# Editing a nanobody against a DUF86 domain-containing protein

The target was a DUF86 domain-containing protein.

Target sequence: MNDRDLTILKKMIRYADEIEWTIEKMNLDFEMFESDFIAKNAIAMCILQIGELVGKLTEETKKKYNKMPWKDIRSIRNIAAHNYGELDNEVLWETVTDDIPKLKDYCENILSENNN

Starting nanobody, numbered sequentially rather than by an antibody scheme: QVQLVESGGGMVQPGGSLRLSCAASGFTFSKKAMSWVRRAPGKGPEWVSYISFGGSTTIYADSVKGRFTISRDNAKNTLYLQMNSLKPEDTALYYCARSYMLLRGRADYWGQGTQVTVSS

Co-folded model of the target and the binder:
Amino acid sequence: MNDRDLTILKKMIRYADEIEWTIEKMNLDFEMFESDFIAKNAIAMCILQIGELVGKLTEETKKKYNKMPWKDIRSIRNIAAHNYGELDNEVLWETVTDDIPKLKDYCENILSENNN
Amino acid sequence: QVQLVESGGGMVQPGGSLRLSCAASGFTFSKKAMSWVRRAPGKGPEWVSYISFGGSTTIYADSVKGRFTISRDNAKNTLYLQMNSLKPEDTALYYCARSYMLLRGRADYWGQGTQVTVSS
Repeated sequence: MNDRDLTILKKMIRYADEIEWTIEKMNLDFEMFESDFIAKNAIAMCILQIGELVGKLTEETKKKYNKMPWKDIRSIRNIAAHNYGELDNEVLWETVTDDIPKLKDYCENILSENNN
Repeated sequence: QVQLVESGGGMVQPGGSLRLSCAASGFTFSKKAMSWVRRAPGKGPEWVSYISFGGSTTIYADSVKGRFTISRDNAKNTLYLQMNSLKPEDTALYYCARSYMLLRGRADYWGQGTQVTVSS
């Protein structure tokens, strides 16, 4: 795997870490997340960046690790826009608390296989 | 321990209806998104539908849109799938699954399934 793709995976992990750190530092639960536009915007920016980074990976890497749902991950930036222009807070919270940690684990496993 | 128990399957003619149920235990059901996944004979798992933890968002595979309705009752820890206008291609083993929004095909827990057979 080339060095550019390794760097992209590391950046995806960094954004996932920033999301987790934001939740932990602010001690967020769903009700607080719904009402705190500062936290919501900060987390949404990290999610958008992860989706952009997937788009920059080479096709060789996506083909090698084809068990990763690269298309679905890239579409993360369009969740609200494709659902009638509304951002569903439940869906965003589930993405942040359930999907992002799993995505981070997948990226870490790929890096480990390549001596990160 | 997480348990998901599906029921409500059976044999039905094309155009018929069935309602599947899934009883959940061993986790806080009202805080977890859920999906229905099916496995047709000779095929791999196919995601069917998703519902967010509070029920505010539902999503369907194109093949079932307009015919299937996912719902949940968080007070009873139960997930439902209303299946209308059934077709032979809907024949499959249907599973209730704890789900992810982006990783819907990678459920971490699912039940034993309930068989749906649509034949003339």

Every structure and binding effect described here was predicted by computer, not measured.

## Variant 1: S52Y

Bearing S52Y, the binder was predicted to bind far less strongly than the start, which remained the working design. Ser52, in the binder's CDR2 loop, had hydrogen-bonded to target Glu90. The variant could not be placed reliably on the target, perhaps because a tyrosine ring needed more room than this site offered.

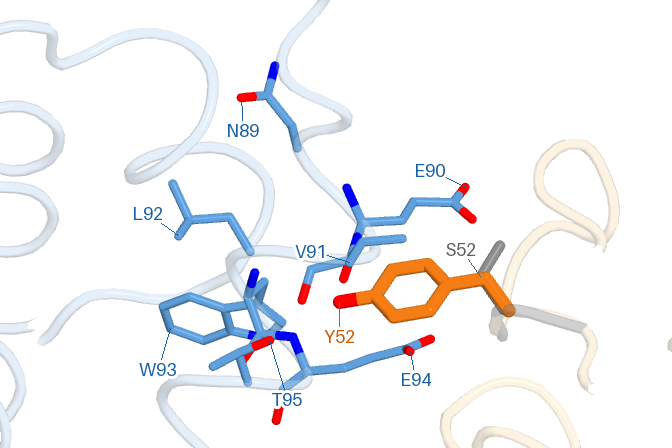
S52Y overlaid on the earlier pose near target Glu90, Val91 and Glu94, with the old side chain gray, the new one orange and target residues blue. Each close-up shows one of several predicted models, with close polar atoms joined by dashes; the description keeps to bonds found in a majority of the models.

## Variant 2: F53L/G54R/M101R

With F53L/G54R/M101R, the modelled grip was far worse. Binder Phe53 had nestled against target Phe30, Glu90, Trp93 and Glu94, Gly54 had made a backbone hydrogen bond to target Glu90, and Met101 in CDR3 had touched target Val91. No dependable complex emerged, and the blame could not be divided among the edits.

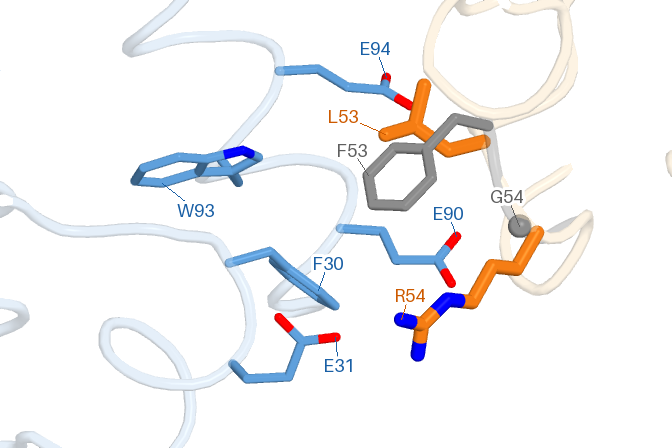
F53L and G54R overlaid on the earlier pose, near target Phe30, Glu90 and Trp93.

## Variant 3: F53M/R106L

F53M/R106L pushed predicted binding downward. Methionine removed the binder's aromatic ring beside target Phe30 and Trp93, while a leucine side chain could not reproduce the hydrogen bond from binder Arg106 to the backbone of target Lys67. Either loss might have mattered, but the variant's placement was too uncertain to tell.

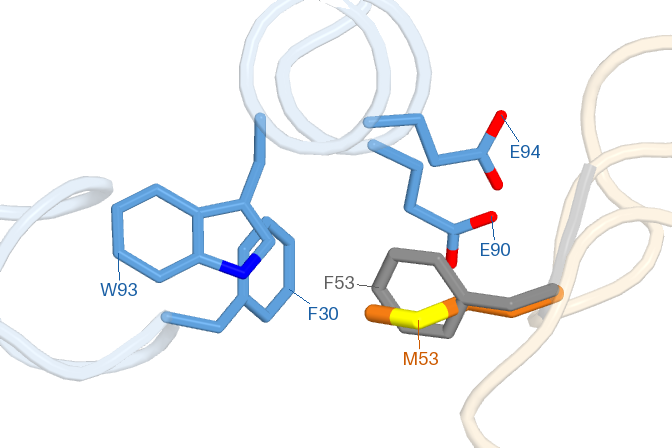
F53M superimposed on the earlier pose among target Phe30, Glu90, Trp93 and Glu94.

## Variant 4: F53G/L102R/L103Y

The change was F53G/L102R/L103Y, and the computed hold was far looser. In CDR3, Leu102 had rested against target Ile76, Thr95 and Asp99, and Leu103 against target Pro69 and Lys102. Replacing both with larger, more polar residues while deleting the Phe53 ring probably disturbed two patches at once, though no trustworthy structure confirmed it.

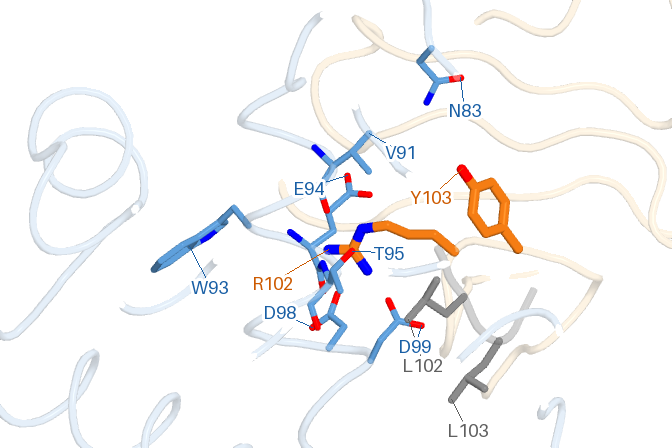
L102R and L103Y overlaid on the earlier pose, with target Thr95, Asp98 and Asp99.

## Variant 5: G54H/T57N

Carrying G54H/T57N, the binder was expected to bind much more weakly. Histidine added bulk where the binder's backbone had met target Glu90. Asparagine replaced a threonine that had both hydrogen-bonded to target Asp88 and leaned on Val91, a job suited to its hydroxyl and methyl groups. The new contacts could not be established.

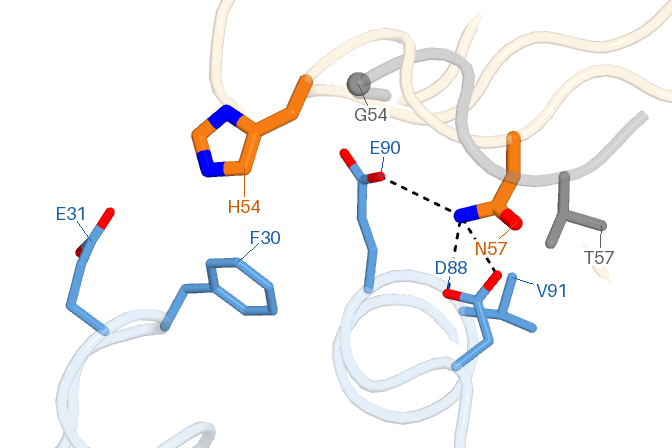
T57N and G54H with target Phe30, Asp88, Glu90 and Val91.

## Variant 6: M101Y

With M101Y, the binder was predicted to grip the target better. Like the methionine, Tyr101 touched target Val91 and made a backbone hydrogen bond to target Asp99, but it also reached target Ile79. The broad ring plausibly covered this nonpolar patch more fully. This variant became the working design.

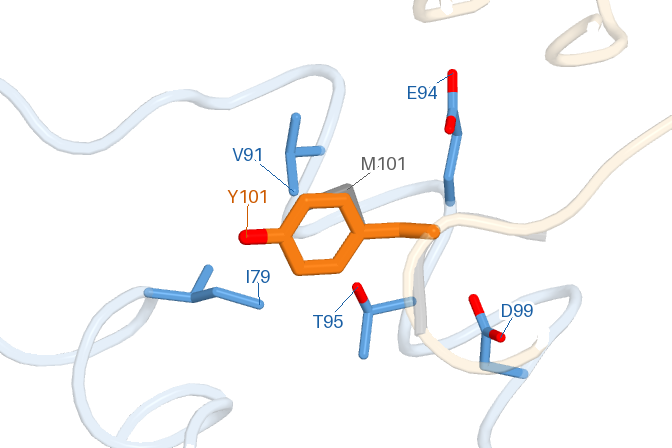
M101Y with target Ile79, Val91 and Asp99.

## Variant 7: L102T

L102T moved computed binding downward and was not kept. Binder Thr102 still met target Ile76 and Asp99, but traded contact with Thr95 for Asp72. Next door, binder Tyr101 lost its backbone hydrogen bond to Asp99. The shorter, more polar side chain seemed to seat the loop less well than leucine.

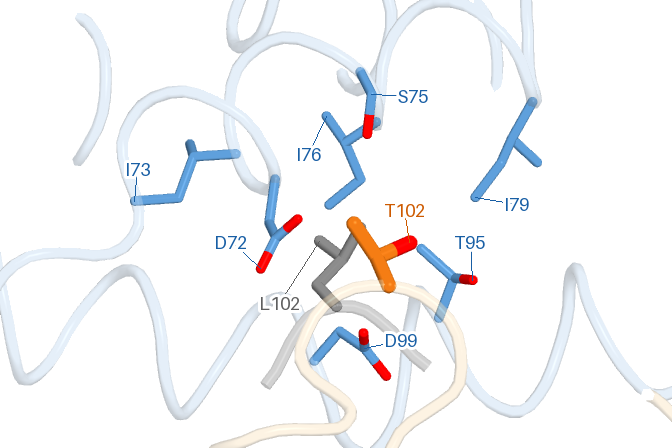
L102T with target Asp72, Ile76, Thr95 and Asp99.

## Variant 8: Y100H/R106V

After Y100H/R106V, the predicted hold was looser. Binder Tyr100 had lain against target Asp98, Asp99 and Lys102, whereas histidine reached only Lys102. Valine at binder position 106 gave up the hydrogen bond to target Lys67, and binder Leu103 lost its backbone bond to Asp99. Either edit could have contributed.

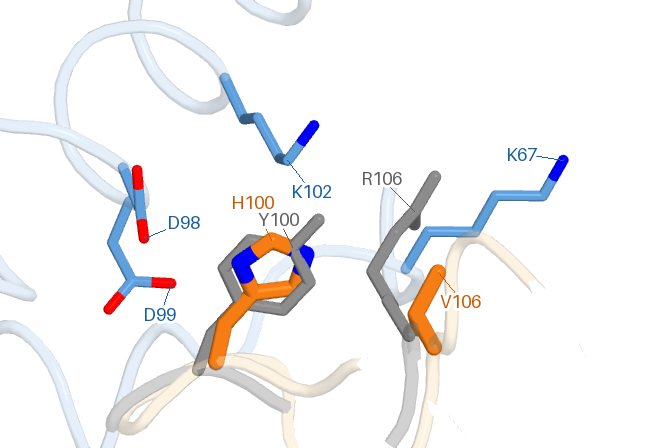
Y100H and R106V with target Lys67, Asp98, Asp99 and Lys102.

## Variant 9: Y50W/G54R

Bearing Y50W/G54R, the binder was predicted to bind less strongly. Its Tyr50 had hydrogen-bonded to target Glu94, while tryptophan only grazed that residue and Val91. Binder Arg54 kept the backbone bond to target Glu90, added packing against Phe30 and Glu90, and formed a salt bridge with Glu31.

However, binder Gly55 and Ser56 lost their backbone bonds to Glu90, and Ser56 let go of target Asp88. Together, the losses apparently outweighed the gains.

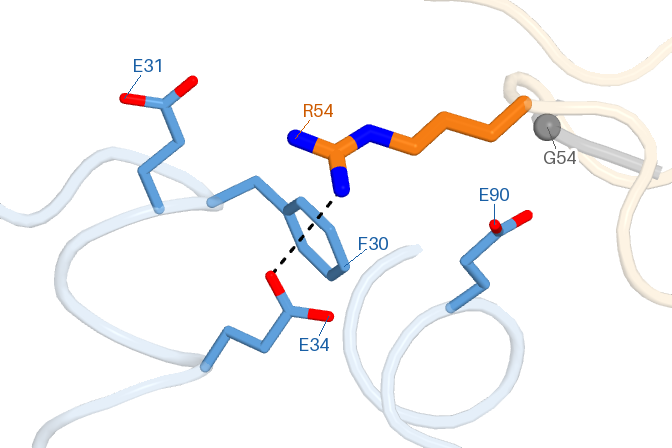
G54R with target Phe30, Glu31, Glu34 and Glu90.

## Variant 10: S56K

With S56K, the modelled grip was about the same. Lysine gave up serine's side-chain hydrogen bonds to target Asp88 and Glu90, yet preserved the backbone bond and packing with Glu90. That suggested the hydroxyl was dispensable, or that a positive charge near two acids made up for it. The working design kept serine.

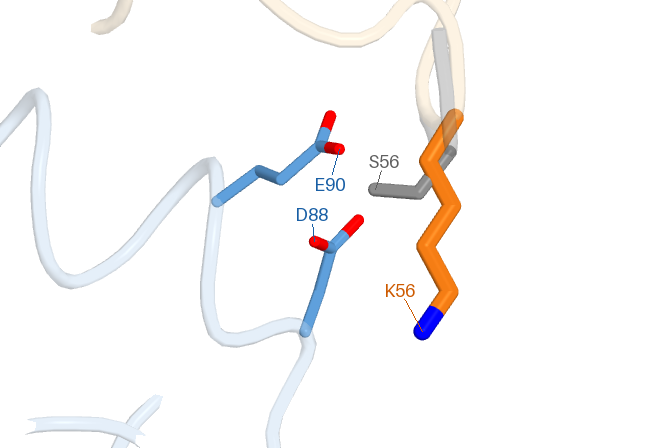
S56K with target Asp88 and Glu90.

## Variant 11: S52R

S52R sent predicted binding sharply downward, leaving no convincing bound arrangement. Arginine might have seemed a natural partner for target Glu90, to which binder Ser52 had hydrogen-bonded. Taken with the tyrosine result, this suggested that small size mattered more here than complementary charge.

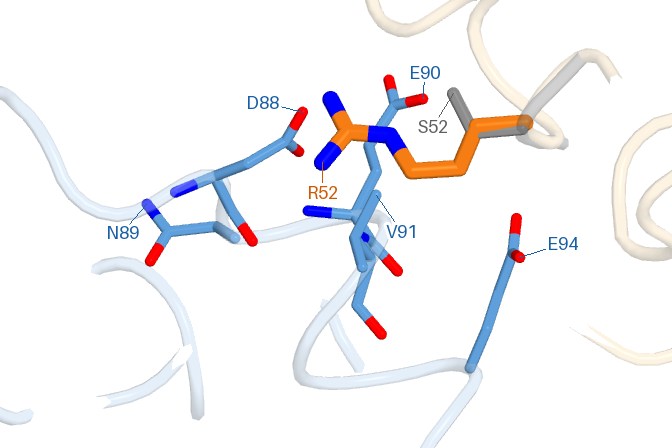
S52R overlaid on the earlier pose near target Asp88, Glu90 and Glu94.

## Variant 12: A33P/Y100R/R106T

The change was A33P/Y100R/R106T, and the expected hold was far looser. Pro33 in CDR1 pressed against target Glu94, which alanine had only brushed. Binder Arg100 touched target Asp98 but brought its positive charge close to Lys102, and Thr106 lost the link to target Lys67.

The salt bridge from binder Lys32 to Asp98 also disappeared, as did Tyr101's backbone bond to target Asp99. Repulsion and lost polar contacts were both plausible causes.

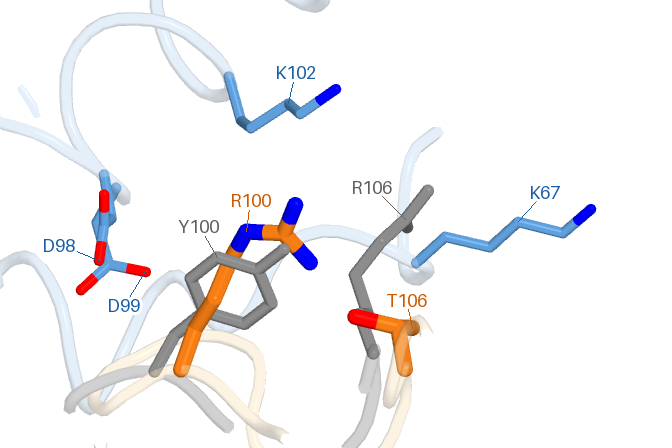
Y100R and R106T with target Lys67, Asp98, Asp99 and Lys102.

## Variant 13: G54P/S56D

Carrying G54P/S56D, the binder was computed to bind far less strongly. Both original residues had made backbone hydrogen bonds to target Glu90. Proline had no amide hydrogen to donate, and aspartate put a negative charge where serine had met target Asp88 and Glu90. Without a reliable structure, both explanations remained inferences.

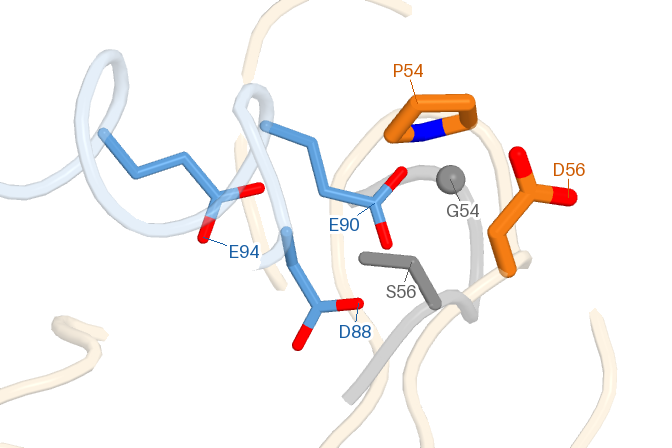
S56D and G54P with target Asp88, Glu90 and Glu94.

## Variant 14: G55R/T57H

With G55R/T57H, the predicted grip was worse. Binder Arg55 only skimmed target Glu90, where glycine had made a backbone hydrogen bond. Binder His57 stayed against target Val91 but lost threonine's bond to Asp88. Each edit thus removed a link to this acidic stretch, which probably accounted for the decline.

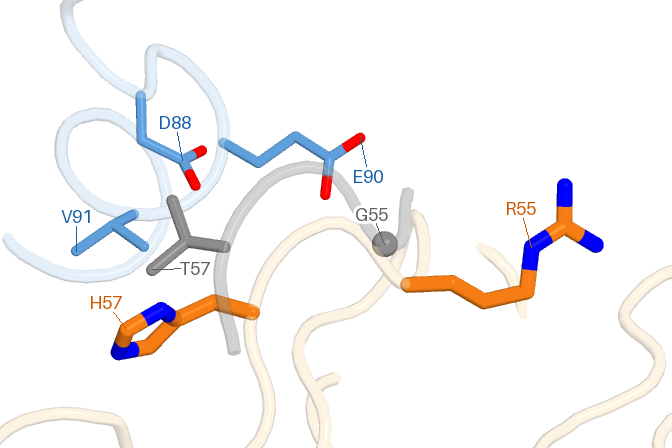
T57H and G55R with target Asp88, Glu90 and Val91.

## Variant 15: S52R/L103D

S52R/L103D drove modelled binding steeply downward, with no credible complex to inspect. Aspartate looked ill-suited to replace binder Leu103, which had touched target Pro69, Asp99 and Lys102. But replacing Ser52, the partner of target Glu90, with arginine had been very damaging alone, so the cost of L103D remained unknown.

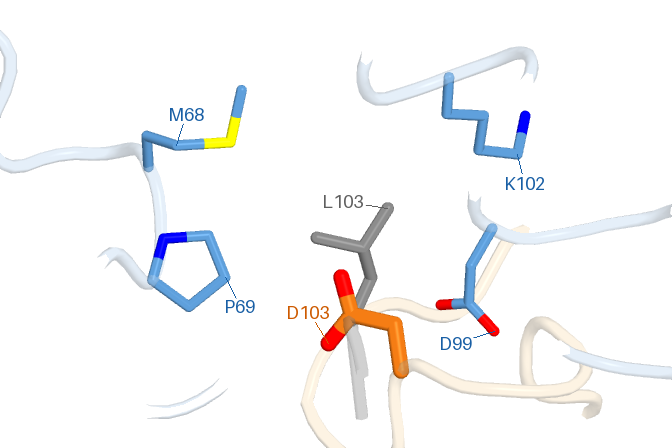
L103D superimposed on the earlier pose near target Met68, Pro69, Asp99 and Lys102.

## Variant 16: G54R/S99G/Y100G

After G54R/S99G/Y100G, the predicted hold was tighter, and all three edits entered the working design. Binder Arg54 added packing against target Phe30 and Glu90, although Gly55 and Ser56 again lost hydrogen bonds. Binder position 99 had no stable contact before or after, and Gly100 gave up tyrosine's packing, merely brushing target Asp99.

Elsewhere, binder Ala33, Tyr50 and Ser52 settled against target Glu94, Val91 and Glu90, respectively. The glycines may have let the binder seat itself more closely, but the contacts did not clearly explain the gain or single out an edit.

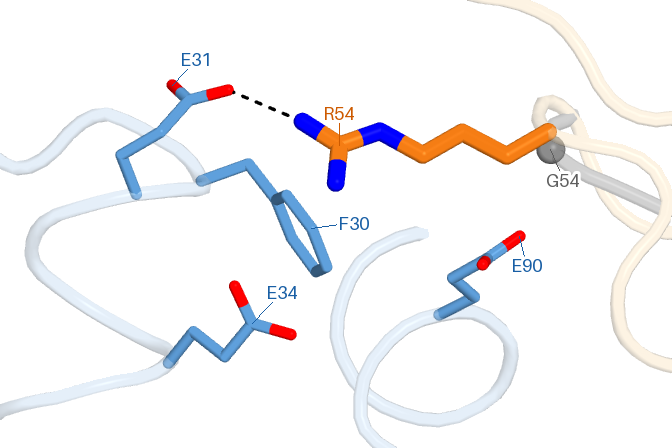
G54R with target Phe30, Glu31, Glu34 and Glu90.

## Variant 17: A33G/R104P

Bearing A33G/R104P, the binder was predicted to bind far less strongly. Its Gly33 exchanged packing against target Glu94 for a backbone hydrogen bond, while Pro104 abolished arginine's salt bridge with target Asp72. Binder Tyr50, Leu102 and Leu103 also lost contact with target Val91, Thr95 and Met68, respectively. Proline may have distorted CDR3 as well as removing a charge, though it was not tested alone.

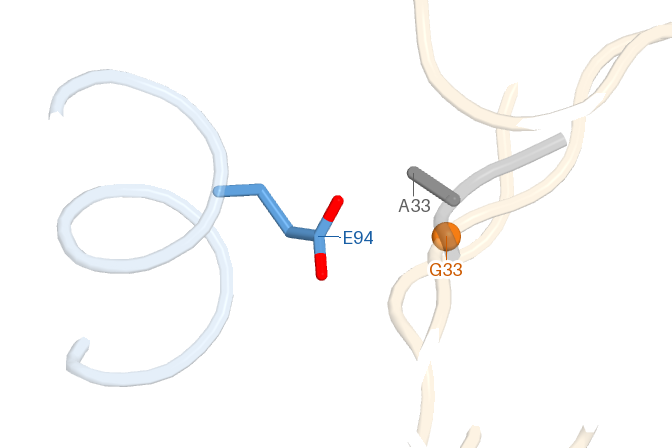
A33G with target Glu94.

## Variant 18: A33G/R54G

With A33G/R54G, the computed grip was better, and this became the working design. Binder Gly33 made only glancing contact with target Glu94. Restoring Gly54 sacrificed arginine's packing against target Phe30 and Glu90, but binder Gly55 and Ser56 regained their backbone bonds to Glu90.

Those bonds offered a plausible explanation, although neither edit was isolated. Since A33G was tolerated here, R104P became the likelier culprit in the previous variant.

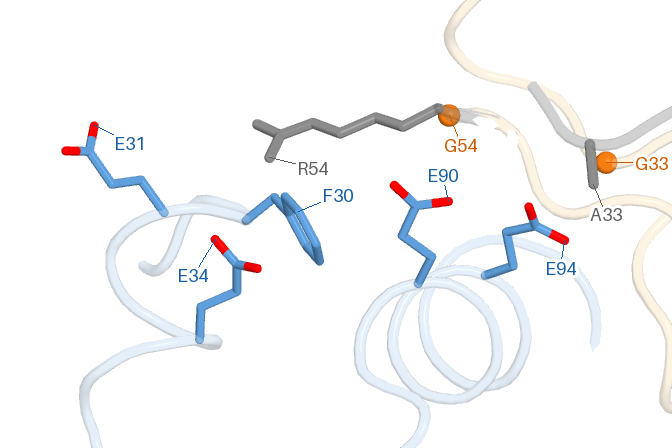
R54G and A33G with target Phe30, Glu90 and Glu94.

## Variant 19: Y50K/S52R/F53T

Y50K/S52R/F53T pushed expected binding far downward, and the binder's position could no longer be assigned. The edits replaced its hydrogen-bonding partners for target Glu94 and Glu90, along with the ring that lay against target Phe30 and Trp93. Given its earlier showing, S52R alone might have been enough.

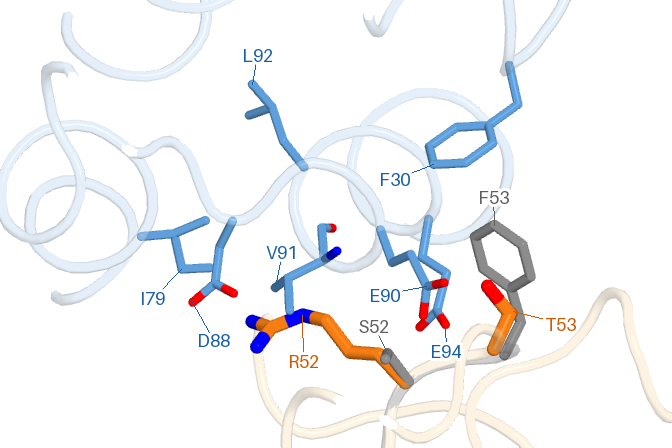
S52R and F53T overlaid on the earlier pose near target Phe30, Glu90 and Glu94.

## The final design: A33G/S99G/Y100G/M101Y

Variant 18 was the best overall, with far better predicted binding than the start and a confidently modelled interface.

Final sequence: QVQLVESGGGMVQPGGSLRLSCAASGFTFSKKGMSWVRRAPGKGPEWVSYISFGGSTTIYADSVKGRFTISRDNAKNTLYLQMNSLKPEDTALYYCARGGYLLRGRADYWGQGTQVTVSS

In this complex, binder Gly100 made a backbone hydrogen bond to target Asp99. Tyr101 was no longer among the binder's steady contacts, so the packing seen when it was introduced may not have survived the later edits.

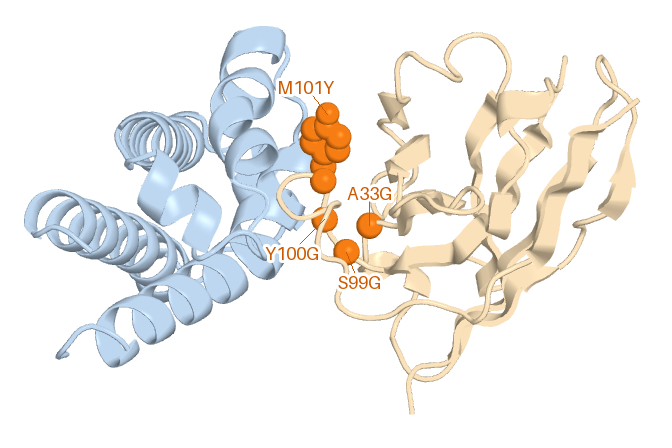
The whole final complex, with the target pale blue, the binder pale orange and side chains that differ from the start as orange spheres.

## What this target wanted from a binder

Around target Glu90, the predictions favored a compact CDR2 rich in hydrogen bonds: a small serine at binder position 52, glycines at 54 and 55, and Thr57 spanning target Asp88 and Val91. Position 56 accepted lysine with its backbone bond intact. Beside this turn, the best designs kept the aromatic Phe53 against target Phe30 and Trp93, and Tyr50 hydrogen-bonded to target Glu94.

In CDR3, the predictions favored backbone hydrogen bonds to target Asp99 and nonpolar leucines at binder positions 102 and 103, which together covered target Pro69, Ile73, Ile76 and Thr95. Tyrosine outperformed methionine at binder position 101, while glycines at 33, 99 and 100 were supported only as parts of combinations. Charged binder residues completed the interface: Lys32, Arg104 and Asp108 paired with target Asp98, Asp72 and Lys102, respectively, and Arg106 reached the backbone of target Lys67.

The clearest things to avoid were bulk at binder position 52 and a shorter, polar replacement for Leu102. Combined edits also argued, less directly, against losing Phe53 or Arg106, putting proline at 54 or 104, and placing like charges together, as with aspartate at 56 or arginine at 100. Arginine at 54 appeared in one improved variant, but the best predicted binding came with glycine there and the full run of backbone bonds to target Glu90.